Side-chain changes in a nanobody against a DUF3224 protein

The target is a DUF3224 domain-containing protein from a Planctomycetota bacterium. Its site combines strands bearing aromatic and aliphatic side chains with loops rich in small and acidic residues.

Target sequence: MPTANATFKIASWKEEPYTTEPQKMVQAHVARTFEGDLEGTSHTEYLMAYTPAGASFVGLERFTGKLKGKEGTFVFQREGDVGADGVVHERFHIIAGSGTGKLEGISGKGTWDSGHADSYPIAFEFTL

Starting nanobody (VHH): EVQLVESGGGLVQAGGSLRLSCVASGIDISDKFMAWYRQPPGNERDWVATIWDRYTGYADSVKGRFTVSRDNAKNTLYLQMNSLEPEDTATYYCWDFHRSIWGQGTLVTVSS

Here is the predicted structure of the unmutated complex.
Amino acid sequence: MPTANATFKIASWKEEPYTTEPQKMVQAHVARTFEGDLEGTSHTEYLMAYTPAGASFVGLERFTGKLKGKEGTFVFQREGDVGADGVVHERFHIIAGSGTGKLEGISGKGTWDSGHADSYPIAFEFTL
Amino acid sequence: EVQLVESGGGLVQAGGSLRLSCVASGIDISDKFMAWYRQPPGNERDWVATIWDRYTGYADSVKGRFTVSRDNAKNTLYLQMNSLEPEDTATYYCWDFHRSIWGQGTLVTVSS
């Protein structure tokens, strides 16, 4: 599988609680910017649960921009956990059939683990 | 326009106490993941404590001595440091997980 290597930054993060007891659960609206093999932006809608162990989440994210110079969009699904130390353990996959433009037919997956950082490296294993 | 500003550092004798503050502007830190890190001289940043919603977590080296707290109305994060040891000497940073931003840091020096 080819690999796309990029970095992202979180441009915004807004949470809207929908349950506060017995655990706080939120919808989160997140925007990211990407540089590298992915050049563009994304928006994620998360559902997150806060617990004494940290947090757990699922999300759908639409990327808009270029992947290795090919312009289009695709959606990927994220899922994972955040520990009490703020370290994220995540896996994701590209939703089949979500690609548009030059990215039509894209599929792929990856993992993302990170603690504190100024920017976040990420790698997509993809097929196009 | 997003800022985290730490304060409250200084020189303190071993066994002493300090309270650090981190005032946030341009972002709302209420109930979200926020953390304290520290960077000892010549070393990497180490995790100290995290607060999220009503929960807290601590590095083993500070458990029982440090307490993280938050005042949502003041948009301020706190770190109460008791029973300080020379090994606690570091620049202390608050960190917003969600925007991946740091404050400028506040120096804590613990003399023996």

Every structure and binding outcome described here comes from computation, not measurement. Residues are numbered sequentially along each chain, not by an antibody scheme, and belong to the nanobody unless marked as the target's. Each variant is built on and compared with the parent sequence, the best design up to that point.

1. T50F, in CDR2, is predicted to destabilize the complex severely. Threonine hydrogen-bonds to the backbone of target A84, whereas the phenylalanine variant cannot be placed reliably. The ring cannot make that bond and may be too bulky here.

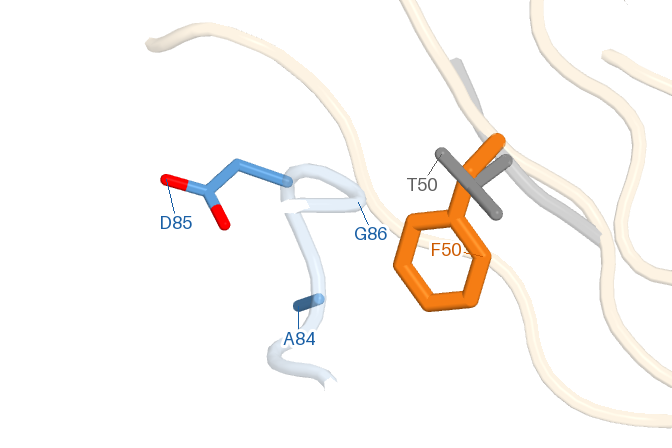
T50F beside target A84, D85 and G86, with the old side chain gray, the new one orange and target residues blue. In every panel, a dashed line is a polar contact in that particular model; the text goes by what most predictions agree on, which may be fewer bonds.

2. S100N, in CDR3, is predicted to improve binding. Asparagine gives up serine's hydrogen bond to the target A117 backbone but still bonds to and rests against target Y120. In the framework, Y37 gains a hydrogen bond to target H116 and R45 a salt bridge to target D118, so the benefit may be indirect. S100N is carried forward.

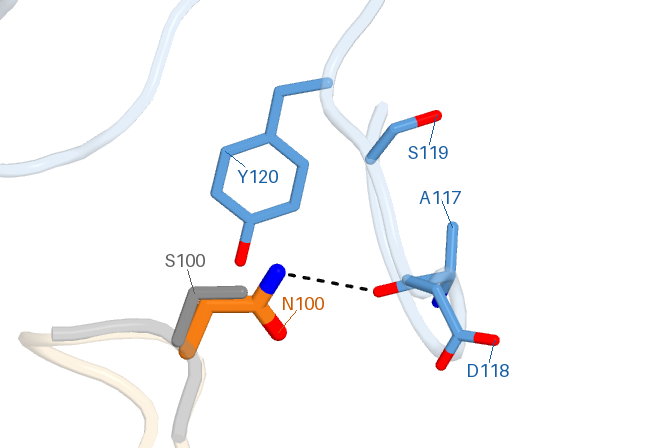
S100N with target A117 through Y120.

3. With N100G, predicted affinity is lower. Glycine bonds to target Y120 through its backbone but has no side chain to lay against the ring. That loss, along with both newly gained framework interactions, probably accounts for the decline.

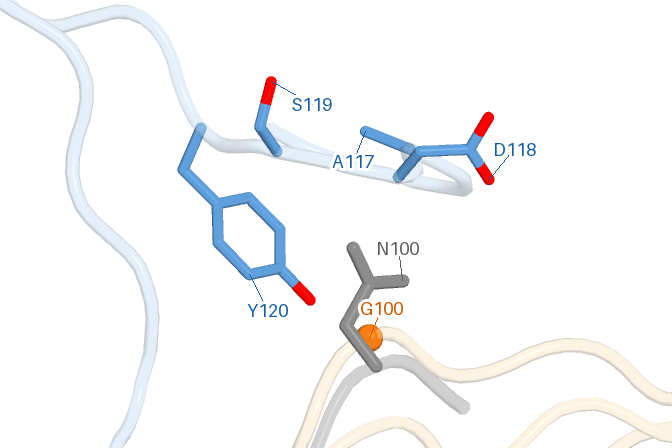
N100G with target A117 through Y120.

4. R54G+H98Q+N100S is predicted to be very damaging. In CDR2, glycine removes arginine's salt bridge to target E21 and its bonds to the backbone of target T20 and P22. Q98 stays against target W13 and adds a bond to target E15, while S100 holds target Y120, but R45 loses its salt bridge. The missing charge pairs are plausible causes, though no change is isolated.

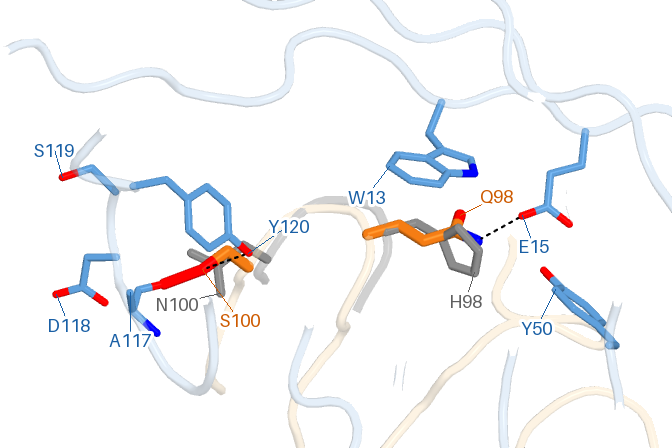
N100S and H98Q near target W13, E15 and Y120.

5. T50N is expected to reduce affinity sharply. Asparagine keeps the bond to the target A84 backbone and adds one to target D85. However, framework Y37, W47 and R45 lose contacts with target D85, A84 and D118, respectively. An extra local bond seems a poor trade for disturbing the neighbors.

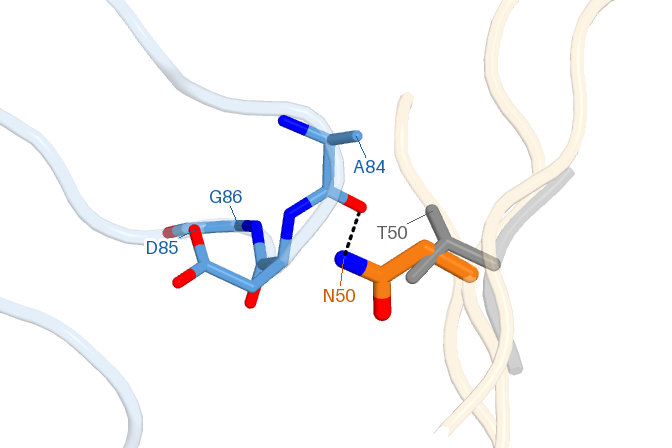
T50N beside target A84, D85 and G86.

6. T50R is predicted to impair binding greatly. Arginine retains threonine's backbone bond and lies along target A84 through G86, yet the same framework contacts disappear. This suggests that side chains larger than threonine unsettle the fit against this loop.

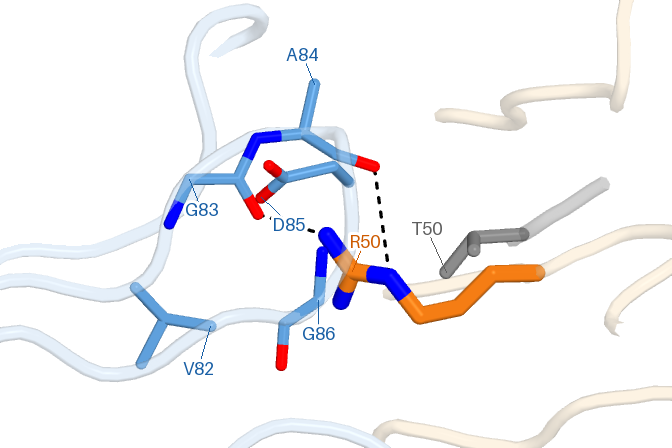
T50R with target V82 through G86.

7. D53E+Y55L+W95G is predicted to destabilize the complex strongly. In the parent sequence, CDR2 residue D53 meets target K24, Y55 covers target Y50 through P52, and CDR3 residue W95 rests on target G86. The variant yields no trustworthy arrangement, so the loss of two aromatic surfaces is only a possible explanation.

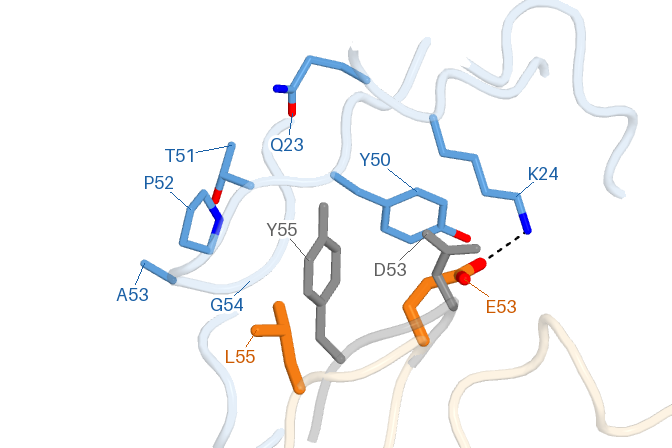
Y55L and D53E near target K24, Y50, T51 and P52.

8. For T50F+W95Y+H98M, predicted affinity is far lower. The original residues touch target A84, G86 and W13, respectively, but the model cannot settle where their replacements sit. T50F had a similar effect alone and may be enough to explain this one.

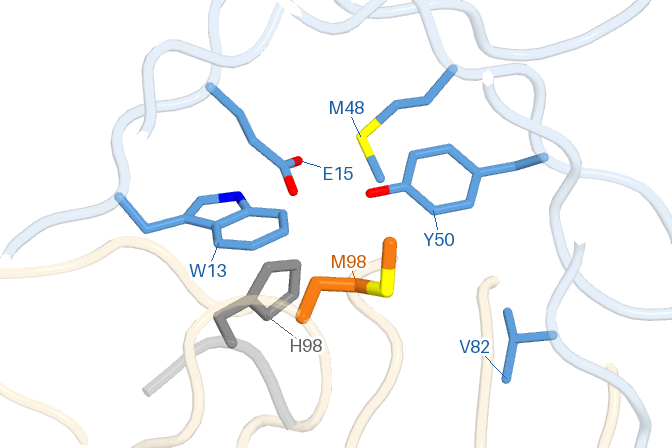
H98M near target W13, E15, M48 and Y50.

9. R54K is predicted to be tolerated, with essentially no change. Lysine preserves the salt bridge to target E21 while dropping the backbone bonds to target T20 and P22, so the charge appears to matter more than those bonds. The parent sequence keeps arginine.

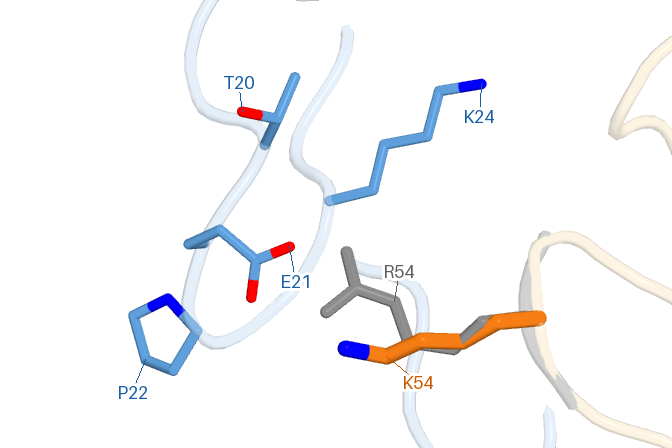
R54K with target T20, E21, P22 and K24.

10. N100W is expected to reduce affinity greatly. Tryptophan reaches target F8, I10 and W112 as well as target Y120, but loses the hydrogen bond to that tyrosine. W95 also leaves target G86, and R99 leaves target S12. The large ring may win its contacts by displacing the rest of CDR3.

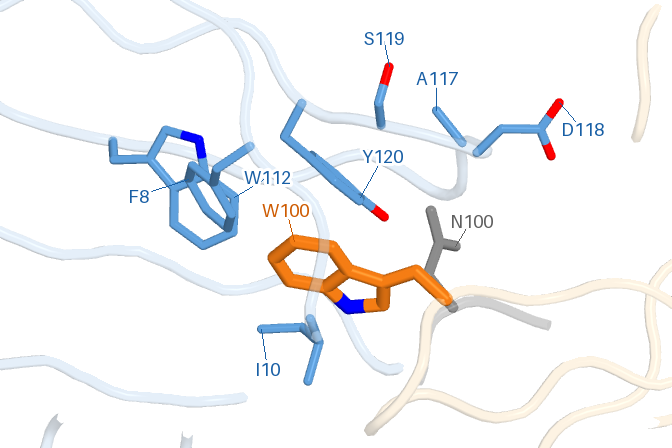
N100W among target F8, I10, W112 and Y120.

11. T50Y+Y55L+R99W is predicted to be highly damaging. It replaces residues touching target A84, target Y50 through P52, and target I10 through S12, and no dependable complex emerges. A ring at position 50 is a reasonable suspect, although the other changes may contribute.

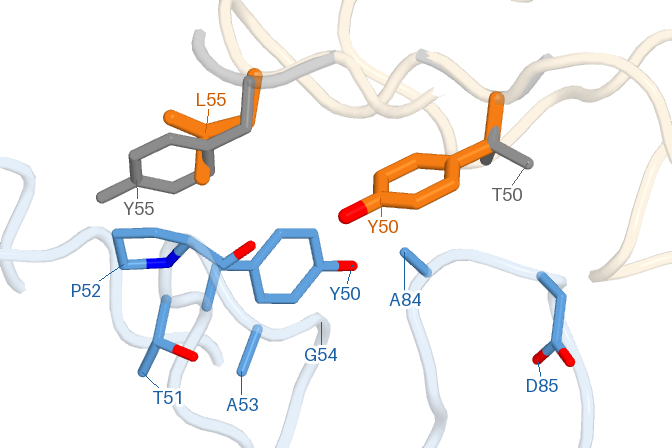
Y55L and T50Y, laid onto the earlier design's pose, near target Y50, P52, A84 and D85.

12. R99L, in CDR3, is expected to enhance affinity. Arginine lies along target I10 through S12 and bonds to the target I10 backbone. Leucine loses that bond but still touches target I10 and S12, while W52 replaces Y55 against target Y50. A compact nonpolar side chain may suit this strand because it avoids partly burying a charge. R99L joins the parent sequence.

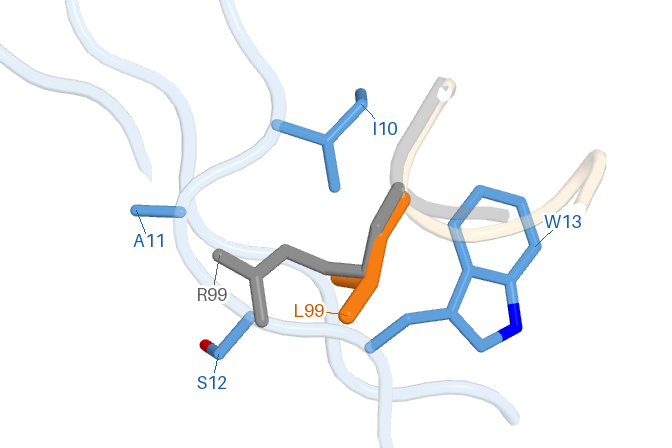
R99L along target I10 through W13.

13. D28N+M34I+G57A is predicted to stabilize the complex. CDR1 positions 28 and 34 make no lasting target contact before or after, and the new CDR2 alanine only grazes target A84. Elsewhere, F33 gains packing with target Y50 and A84, and F97 with target G86. The changes may subtly reshape the loops, but their contributions cannot be separated. All three are carried forward.

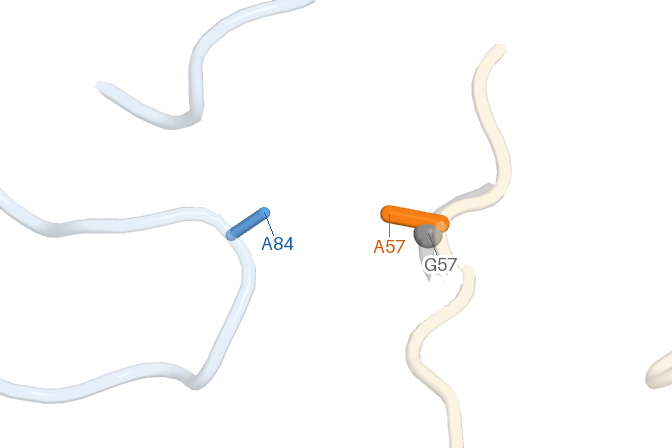
G57A beside target A84.

14. H98M is predicted to impair binding severely. In the current parent sequence, this CDR3 histidine lies against target W13 and hydrogen-bonds to target E15 and Y50. Methionine keeps the tryptophan contact and reaches target M48 but makes neither bond, and F33 loses part of its packing. The site appears to favor a polar ring over a purely hydrophobic chain.

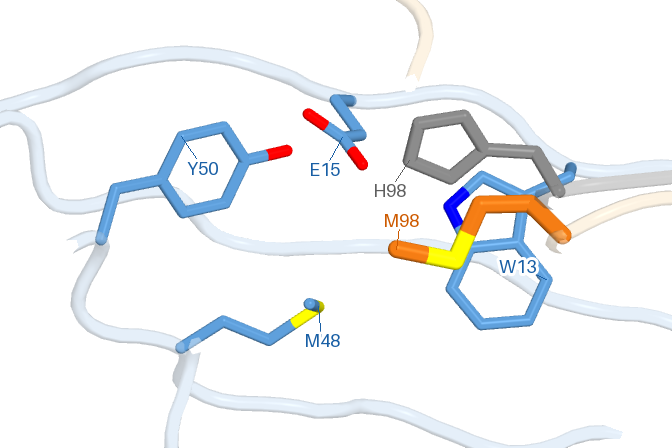
H98M with target W13, E15, M48 and Y50.

15. R54K, on the updated parent sequence, leaves predicted affinity about the same. Lysine keeps the salt bridge to target E21 and the backbone bond to target P22, losing the one to target T20. Positive charge again seems sufficient, and arginine stays.

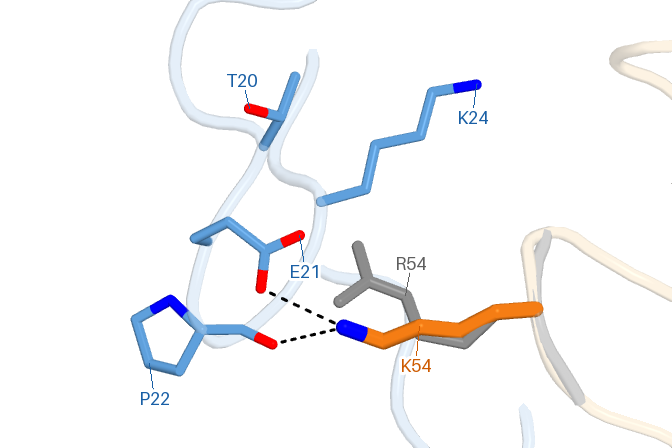
R54K beside target T20, E21, P22 and K24.

16. Y55V is predicted to be tolerated, with no clear gain or loss. Tyrosine covers target T51 and P52, and valine only the proline. W52 picks up target A53 as D53 releases target K24. The ring thus looks dispensable, though the parent sequence retains it.

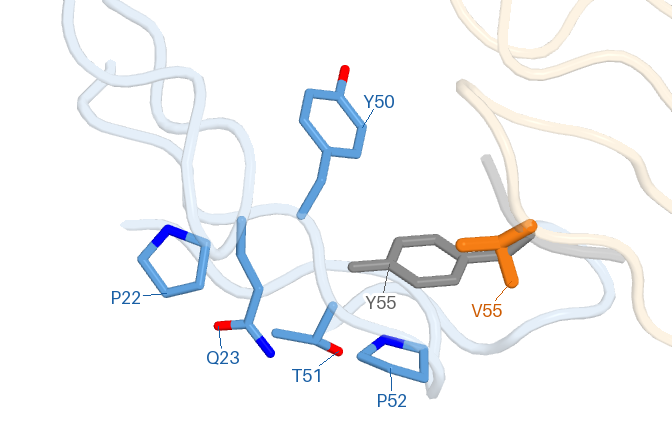
Y55V near target Y50, T51 and P52.

17. S30E+F33W+N100S is expected to reduce affinity. In CDR1, position 30 makes no steady contact either way, while W33 keeps most of phenylalanine's packing, trading target A84 for target A55. Serine bonds to the backbone of target A117 where asparagine now reaches that of target D118, and the R45 salt bridge disappears. Undoing S100N plausibly contributes, leaving the effect of F33W uncertain.

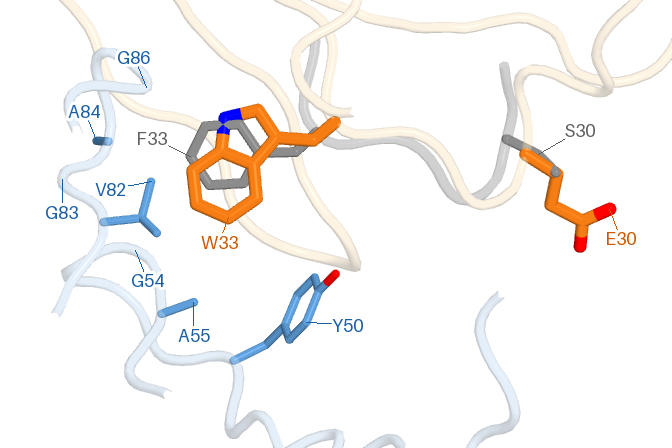
F33W and S30E with target Y50, A55, V82 and A84.

18. With R54E+H98F+N100S, predicted affinity is much lower. E54 loses all of arginine's contacts, perhaps repelled by target E21. F98 touches target W13 and M48 but lacks histidine's hydrogen bonds, and S100 again comes with loss of the R45 salt bridge. Any of these could contribute.

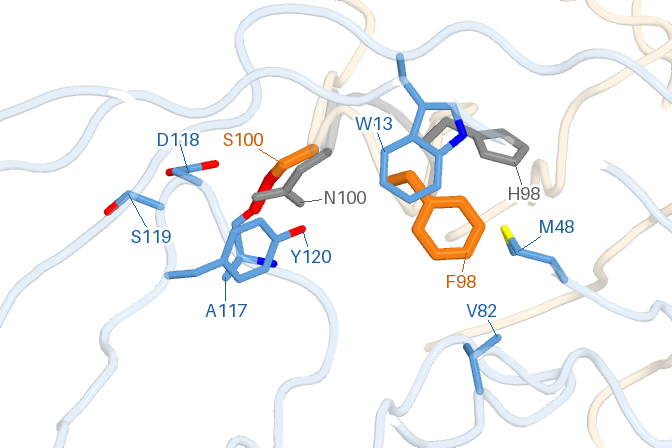
H98F and N100S near target W13, M48, A117 and Y120.

The best design overall is variant 13, which carries D28N+M34I+G57A+R99L+S100N relative to the start. It is predicted to bind far better than the starting nanobody, with a confidently modelled interface.

Final sequence: EVQLVESGGGLVQAGGSLRLSCVASGINISDKFIAWYRQPPGNERDWVATIWDRYTAYADSVKGRFTVSRDNAKNTLYLQMNSLEPEDTATYYCWDFHLNIWGQGTLVTVSS

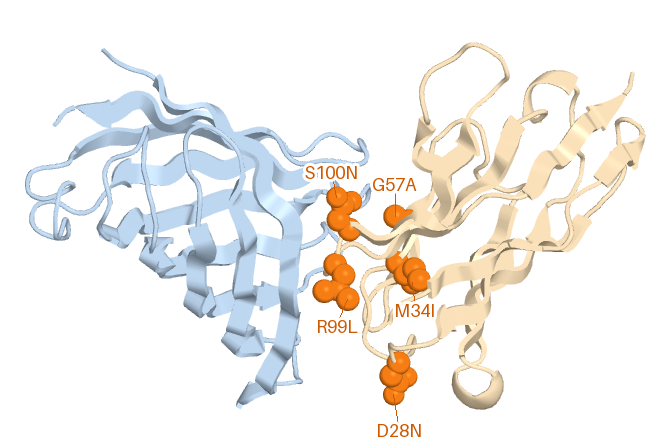
The final complex, with the target pale blue, the nanobody pale orange and side chains that differ from the start as orange spheres.

Against this target, the predictions favor an aromatic core bordered by polar contacts. F33 and W52 cover the target surface around Y50, G54 and A84, W95 rests on target G86, and F97 spans target W13, V82 and V88, although none of these nanobody residues is varied alone. Framework Y37, R45 and W47 extend the interface to the target loops carrying D85 and D118.

Around that core, the predictions favor a small threonine at 50, a positive charge at 54 facing target E21, a hydrogen-bonding histidine at 98, leucine at 99, and asparagine at 100 beside target Y120. Position 55 accepts valine as well as tyrosine, and N28, I34 and A57 are supported only as a group. The models argue against enlarging position 50, making 98 purely hydrophobic, or placing glycine or tryptophan at 100. They also warn against gaining contacts at one position while disturbing those around it.